# Replacements on a Helical Minibinder against a Xylanase-Family Protein

The most distinctive feature of this site is a phenylalanine in a loop of the target, which five side chains of the starting binder touch together. The target is a glycoside hydrolase xylanase family protein from Bacteroidota, possibly one domain of it. The binder is a 68-residue minibinder.

Target sequence: MKKYILLIFLAAGITMTISCRKYPVDEKGLLITDNTTCYMSSFNLLGSDNQTVLVTIPTFANGLIDTVKGTVTATAKFGTNITKVKPYCSLGANDMLVDPFMGQWTDFTQPKTFTLISGTRKIKKVYTITVTVQQ

Starting binder sequence: SDQMYETLLITAKYVVEKRPSPETVLKAIRYTEEYYEHIPDDDVELKRKVKKILKILRKLRRELIAQQ

In silico complex, binder last:
């Protein structure tokens, strides 16, 4: 009969749960985690003096970042030249990616898109960033 | 702080601990180099931090190759 099989699985089950924590690397050699977090918590834009050009920093909390629609609404100070500015963001977790890279000189005269990627690499959210100059 | 630096940092800690193949470490080197080249020259602190990661990864890869 099959009664003998039931006694063996008890020890194996416990051992498997202890040893299953594994973080392989993706095709770019970056650590994959089990973190599904995938949102932008803040956005900033710096000018040539490395100071913010924004009237108000967009955040999830102040509603200028919409994490459902994937939109960022930013207003640059009067007279700002937005053809050469550096975007930066804060993300919901320290294992996420942003593609393309932020922190590069970028022309924001047209909306720009950035893809946020979770630590699992399975959740991706496209954010559209629109910058207007205060009049 | 730059969020891409944080992801590179946890990756570096993982590969130093787990010592995967030299090819795996090379992938992380190539991606880190690509990120480094996109950092503006006036962001001196970020360039310094990412360069430190590159040195760690390059040293690890040399050690792993020498062990083959």
């Amino acid at each position: 009969m099959k009664k003998y099989i039931l006694l063996i699985f008890l020890a194996a089950g416990i051992t498997m749960t202890i040893s299953c924590r594994k973080y392989p690397v993706d095709e770019k050699g970056l650590l994959i985690t089990d973190n599904t977090t995938c949102y932008m918590s803040s956005f900033n834009l710096l000018g040539s003096d490395n100071q913010t050009v924004l009237v108000t920093i967009p955040t999830f909390a102040n509603g200028l970042i919409d994490t459902v629609k994937g939109t960022v609404t930013a207003t640059a100070k009067f007279g700002t030249n937005i053809t050469k500015v550096k975007p930066y963001c804060s993300l919901g977790a320290n294992d996420m990616l942003v593609d393309p890279f932020m922190g590069q000189w970028t022309d924001f005269t047209q909306p720009k898109t950035f893809t946020l990627i979770s630590g699992t690499r399975k959740i991706k959210k496209v954010y559209t960033i629109t910058v207007t100059v205060q009049q | 702080s730059d969020q891409m630096y944080e992801t590179l940092l946890i990756t570096a800690k993982y590969v130093v601990e787990k010592r995967p193949s030299p090819e795996t470490v090379l992938k992380a080197i190539r991606y880190t180099e690509e990120y480094y080249e996109h950092i503006p020259d006036d962001d001196v602190e970020l360039k310094r931090k990412v360069k430190k990661i590159l040195k760690i990864l390059r040293k690890l890869r040399r050690e792993l190759i020498a062990q083959q």

That phenylalanine is Phe101. Around it in the starting model lie Met4 of the binder's first helix and Tyr31, Glu34, Tyr35 and His38 of its second. The first helix also runs past the target's Leu30, Leu31, Asn94 and Leu97, while the loop after the second helix brings binder Asp42 to the target's Lys86.

Structures and binding effects alike are computed, the latter by scoring modelled interfaces, and nothing here is measured. Each candidate is compared with the reference, the best design so far.

## T7Y/H38N

Thr7, on the binder's first helix, shares a backbone-to-backbone hydrogen bond with the target's Asn94. Its side chain hydrogen-bonds to the backbone of Asn94 and Met96 and rests on Leu97. His38, on the second helix, touches Phe101 and Gln104. This candidate replaces both, with tyrosine and asparagine.

Predicted binding is greatly reduced, and the reference stays. Tyr7 reaches the target's Leu30, Asp95 and Leu97 and hydrogen-bonds to Arg121 and the Leu31 backbone, but the threonine's hydrogen bonds are gone, as is that of binder Thr11 to Leu31. Asn38 keeps both of histidine's contacts. Tyrosine's bulk probably disturbs a closely fitted stretch of helix, though the pair does not separate the two effects.

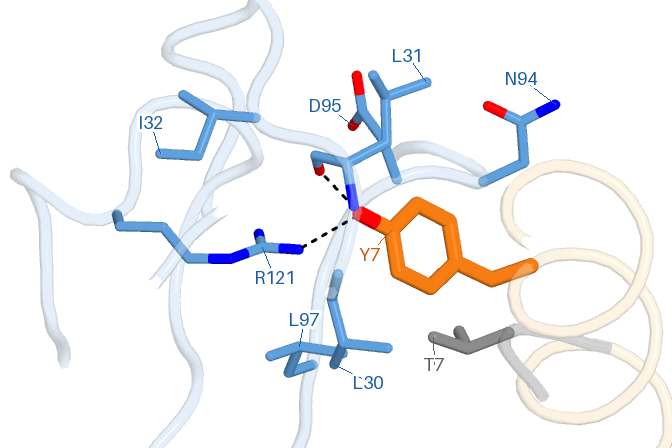
Close-up of T7Y, with the old side chain in gray, the new one in orange and target residues including Asn94, Leu97 and Arg121 in blue. Only one of the repeated predictions is pictured each time, with dashes for its possible hydrogen bonds; a bond that most other predictions lack is treated as absent in the text.

## H38L

Here His38 alone is replaced, by leucine, at the same contact with the target's Phe101 and Gln104.

The candidate is inferior to the reference by the score, which therefore stands. Leu38 still touches both target residues, while binder Glu6 and Thr7 lose a contact and a backbone hydrogen bond at Asn94. One plausible reason is that leucine lacks histidine's aromatic ring beside Phe101.

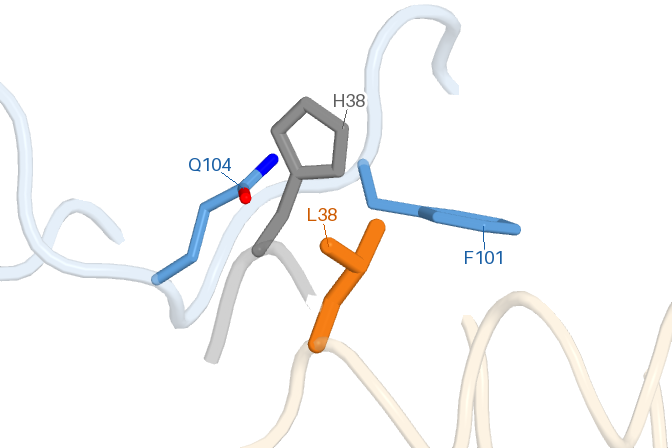
Close-up of H38L beside the target's Phe101 and Gln104.

## Y14W

Tyr14, on the binder's first helix, lies against the target's Tyr23 and Leu31. Tryptophan takes its place.

Predicted binding is essentially unchanged, so the tyrosine is kept. Trp14 holds Leu31 and exchanges Tyr23 for Pro24 and Val25. One large aromatic side chain seems able to stand in for another here.

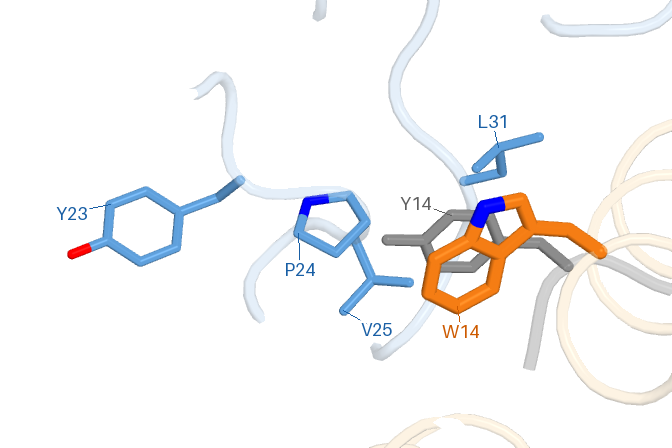
Close-up of Y14W, with the target's Tyr23, Pro24, Val25 and Leu31.

## E6Q

Glu6, near the start of the first helix, touches the target's Asn94. Glutamine removes its charge while nearly preserving its size.

The score barely moves, and the reference is retained. Gln6 still meets Asn94, although two contacts in the distant loop disappear: binder Pro40 with Lys86 and Asp42 with Asn50. The negative charge at position 6 appears to matter little.

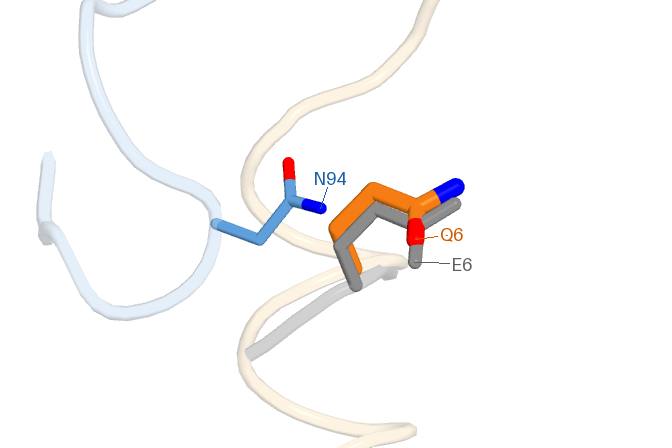
Close-up of E6Q at the target's Asn94.

## E6R

The same Glu6, with the same contact to Asn94, is now replaced by arginine, which reverses the charge.

Again the prediction is no real change, and glutamate stays. Arg6 keeps touching Asn94, though Thr7's backbone hydrogen bond to that residue is lost. With no charged target partner listed at this position, the indifference to charge is understandable.

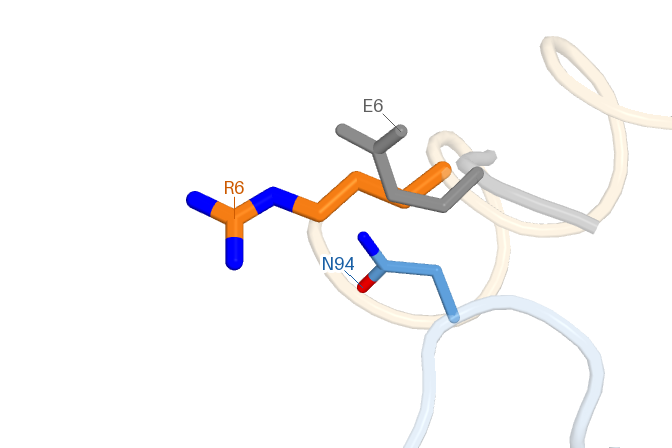
Close-up of E6R at the target's Asn94.

## Y31F

Tyr31, on the second helix, touches the target's Lys28, Leu30 and Phe101. Phenylalanine keeps the ring and drops the hydroxyl.

This replacement is predicted to strengthen binding, and Phe31 is carried forward in the new reference. The three contacts are the same as before. Since the tyrosine's hydroxyl has no hydrogen bond to the target in the model, the gain may come from no longer burying an unpaired polar group.

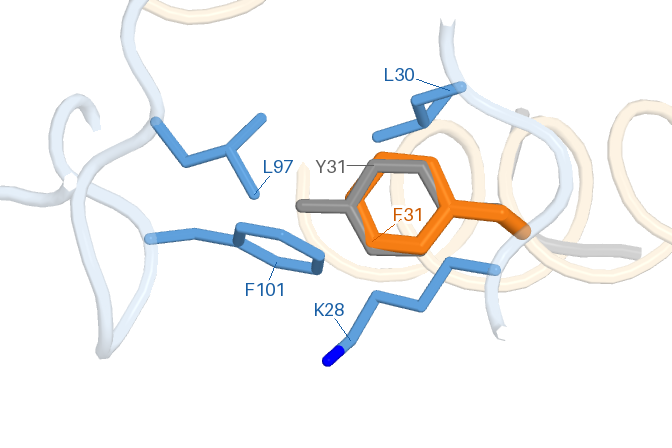
Close-up of Y31F, with the target's Lys28, Leu30, Leu97 and Phe101.

## T11W

Thr11, on the first helix, rests on the target's Leu30, and its side chain hydrogen-bonds to the backbone of Leu31. The replacement is tryptophan.

It is predicted to destabilize the complex strongly, and threonine remains. Trp11 gathers more contacts of its own, with Val25, Gly29, Leu30 and Leu31, plus a hydrogen bond to the Gly29 backbone. Its neighbours pay: binder Glu6, Thr7 and Ile10 lose contacts with Asn94, Leu97 and Leu31 respectively. The side chain is probably too large for the space.

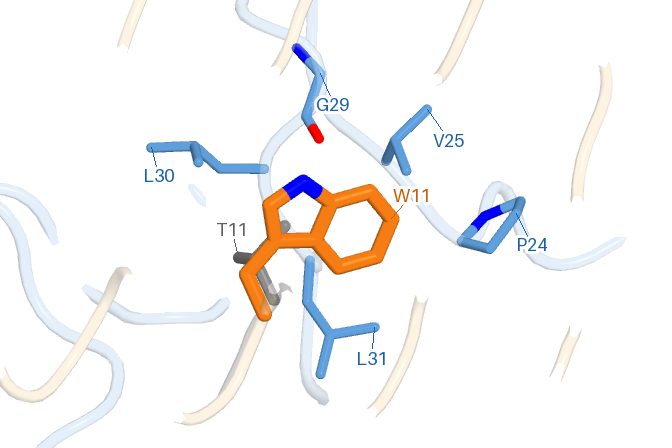
Close-up of T11W, with target residues from Pro24 to Leu31.

## S1L/Y14T

Ser1, at the binder's loop terminus, makes only slight contact with the target's Tyr88, and Tyr14 rests on Leu31. Leucine and threonine replace them.

The pair is expected to hurt binding badly, and neither replacement is adopted. Leu1 remains marginal, near Tyr88 and Cys89, while Thr14 touches Tyr23 and Leu31. Binder Ile10 loses Leu31 and Asp95. The loss of a large aromatic at position 14 is a likely contributor, but the two changes are not isolated.

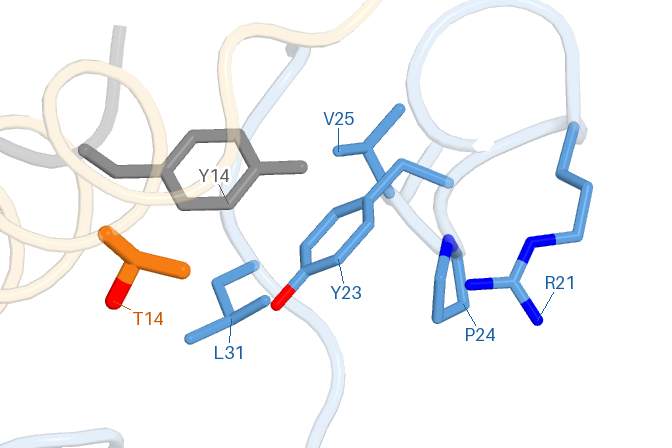
Close-up of Y14T, with target residues including Tyr23, Pro24, Val25 and Leu31.

## I10Y/D42R

Ile10, on the first helix, touches the target's Leu31, Asn94 and Asp95. Asp42, in the loop after the second helix, forms a salt bridge with Lys86. Tyrosine and arginine replace them.

By the score this candidate is far inferior, and the reference holds. Tyr10 touches the same three residues. Arg42 gives up the salt bridge and instead hydrogen-bonds to the backbone of the target's Ser48. Placing a positive charge where Lys86 had a negative partner is a probable cost, though how much of the loss belongs to Tyr10 is unknown.

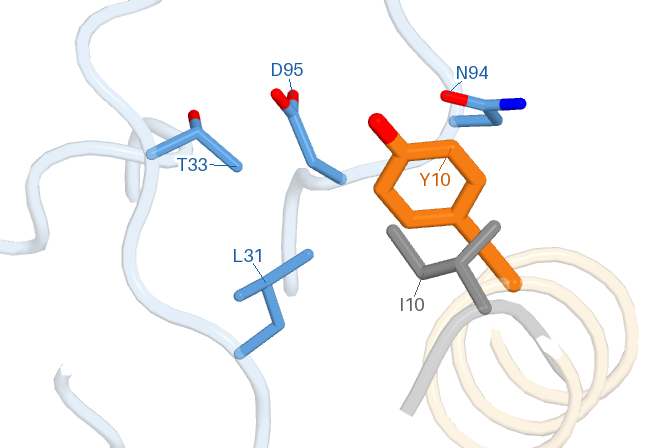
Close-up of I10Y, with the target's Leu31, Thr33, Asn94 and Asp95.

## Q3K/Y14S

Gln3, in the loop before the first helix, lies on the target's Leu91, and Tyr14 on Leu31. Lysine and serine are substituted.

Predicted binding falls sharply, so both original residues stay. Lys3 and Ser14 keep those listed contacts, and the only loss is that of Ile10 with Asp95. The contacts alone hardly account for so large a drop. Serine's small, non-aromatic side chain may contribute, but the effect of lysine cannot be separated from it.

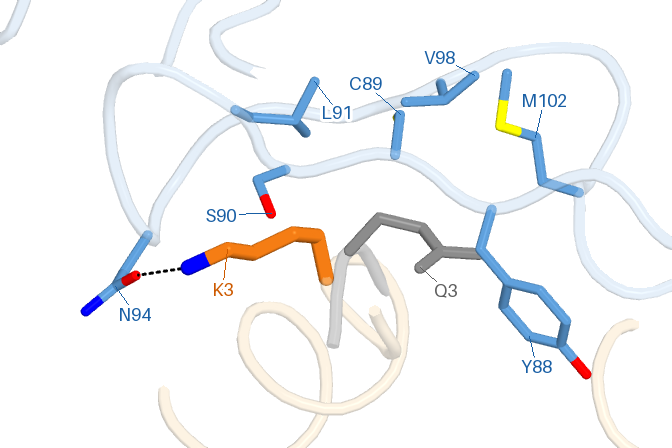
Close-up of Q3K, with target residues including Tyr88, Cys89, Leu91 and Val98.

## E6N/A28T

Glu6 touches the target's Asn94, and Ala28, on the second helix, touches Gly29. Asparagine and threonine replace them.

The combination is predicted to stabilize the complex, and both replacements join Phe31 in the new reference. Asn6 keeps its contact and adds a hydrogen bond to Asn94; Thr28's side chain hydrogen-bonds to the backbone of Gly29. Thr7 also gains contact with Asp95. The new polar pairings plausibly explain the improvement, but the share of each is unresolved.

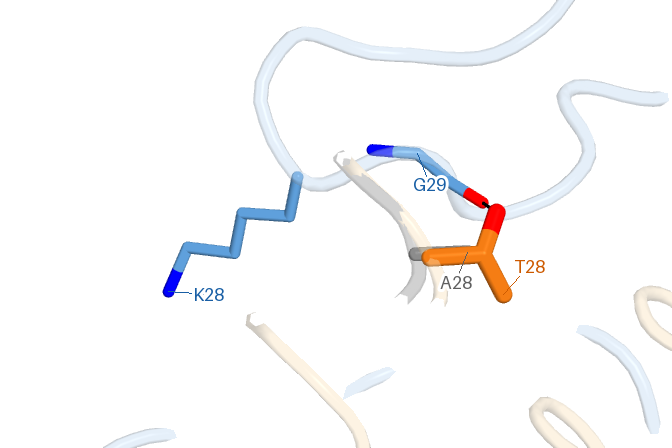
Close-up of A28T, with the target's Lys28 and Gly29.

## D2N

Asp2, in the binder's opening loop, has no steady contact with the target. Asparagine removes its charge.

Predicted binding is unchanged, and aspartate stays. Asn2 also finds no steady partner, which suits the flat result, although nearby Gln3 loses contact with the target's Val98.

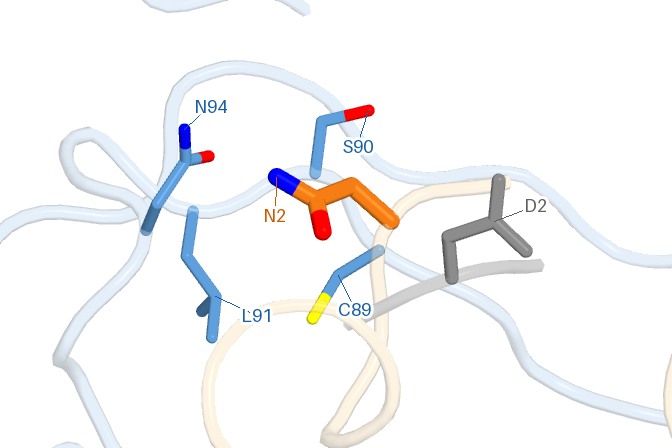
Close-up of D2N, with the target's Cys89, Ser90, Leu91 and Asn94.

## T24I

Thr24, on the second helix, touches the target's Val25. Isoleucine offers a larger, wholly nonpolar side chain.

The change neither helps nor hurts by the score, and threonine is kept. Ile24 holds Val25 and adds Tyr23, but this extra greasy contact appears to be worth little.

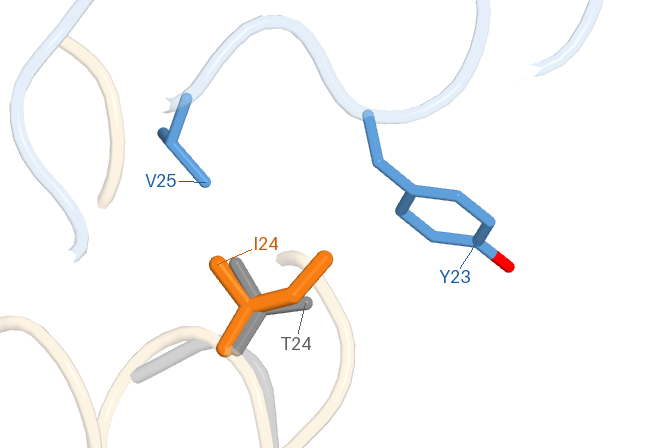
Close-up of T24I, with the target's Tyr23 and Val25.

## N6I/K27Y

Asn6 touches and hydrogen-bonds to the target's Asn94. Lys27, on the second helix, lies only at the margin of Asp26, Glu27, Lys28 and Gly29. Isoleucine and tyrosine replace them.

The pair is predicted to weaken binding, and the reference is unaltered. Ile6 still touches Asn94 but cannot form the side-chain hydrogen bond, a likely part of the cost. Tyr27 stays marginal. Elsewhere, Gln3 loses Cys89 and Val98, and Thr7 its backbone hydrogen bond to Asn94. The two replacements are not tested apart.

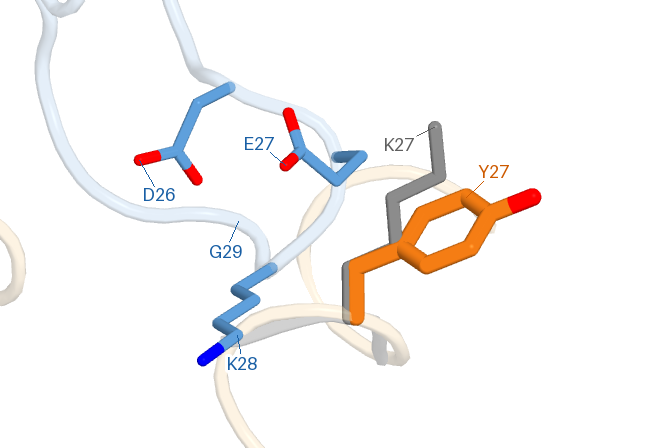
Close-up of K27Y, with the target's Asp26, Glu27, Lys28 and Gly29.

## D2N/T24I

Two replacements already seen singly are now combined: Asp2, without a steady target contact, and Thr24, on Val25.

Together they leave predicted binding where it was, and neither is carried forward. Asn2 now touches the target's Tyr88 and Ile24 keeps Val25, while Ser1 loses Tyr88 and Ile10 loses Leu31. These small exchanges may simply offset one another.

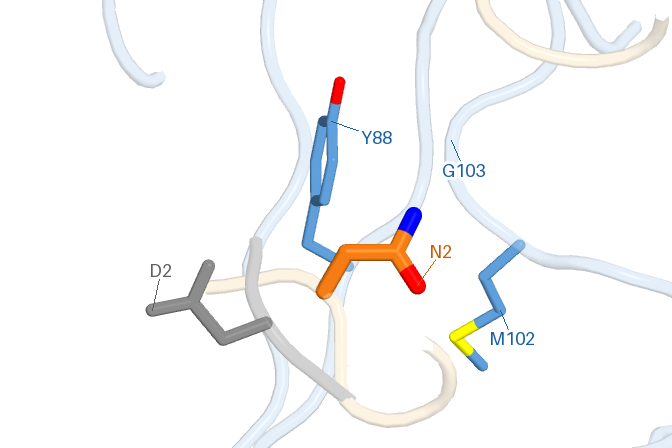
Close-up of D2N in the double replacement, with the target's Tyr88, Met102 and Gly103.

## F31L

Phe31 touches the target's Lys28, Leu30 and Phe101. Leucine keeps the nonpolar character but not the ring.

A large loss of predicted binding follows, and phenylalanine stays. Leu31 retains only Leu30, and binder Ser1, Gln3 and Met4 also lose contacts with Tyr88, Cys89 and Val98 respectively. The smaller, non-aromatic side chain probably cannot fill the place of the ring.

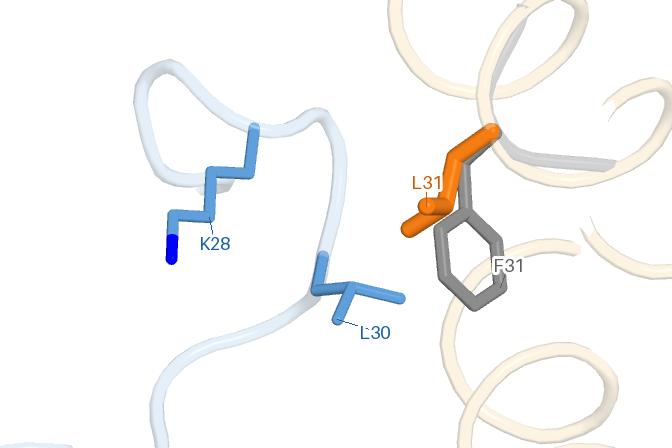
Close-up of F31L, with the old binder laid onto the new pose and the target's Lys28 and Leu30 drawn.

## The Final Design

The best design is the E6N/A28T candidate, which also carries Y31F. It differs from the start at these three positions, and its predicted binding is far superior.

Final binder sequence: SDQMYNTLLITAKYVVEKRPSPETVLKTIRFTEEYYEHIPDDDVELKRKVKKILKILRKLRRELIAQQ

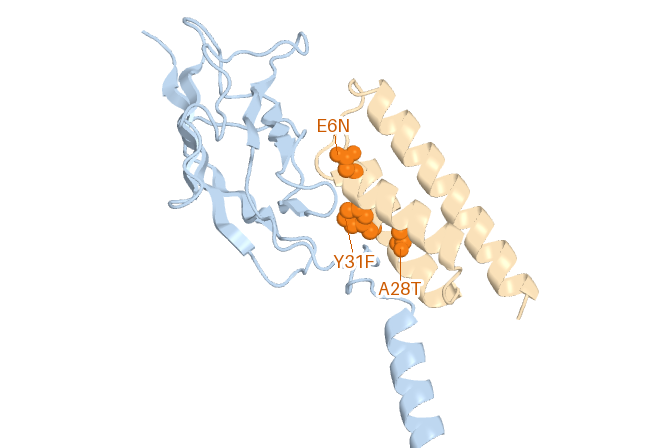
The whole final complex, with the target in pale blue, the binder in pale orange and the side chains that differ from the start as orange spheres.

## What This Target Wants from a Binder

The predictions favor an aromatic, hydroxyl-free side chain at binder position 31, against the target's Lys28, Leu30 and Phe101: phenylalanine surpasses tyrosine, and leucine fails badly. Histidine at 38 is preferred to leucine beside Phe101 and Gln104. Met4, Glu34 and Tyr35 complete the cluster around Phe101, but no replacement tests them.

On the first helix, compact threonine suits position 11, where tryptophan is strongly disfavored; threonine at 7 is probably similar, though its only replacement came with another. Position 14 accepts tyrosine or tryptophan, while the small threonine and serine appear only in poor pairs. Position 6 tolerates a change of charge, and asparagine there, with threonine at 28, belongs to an improved pair that adds hydrogen bonds to Asn94 and Gly29.

Aspartate at 42 is a sensible partner for Lys86, though arginine was tried only alongside I10Y. Positions 2 and 24 offer little leverage. What to avoid, above all, is bulk forced into the closely packed first helix and the loss of the ring at position 31: a new side chain can gain contacts of its own and still cost the interface more than it brings.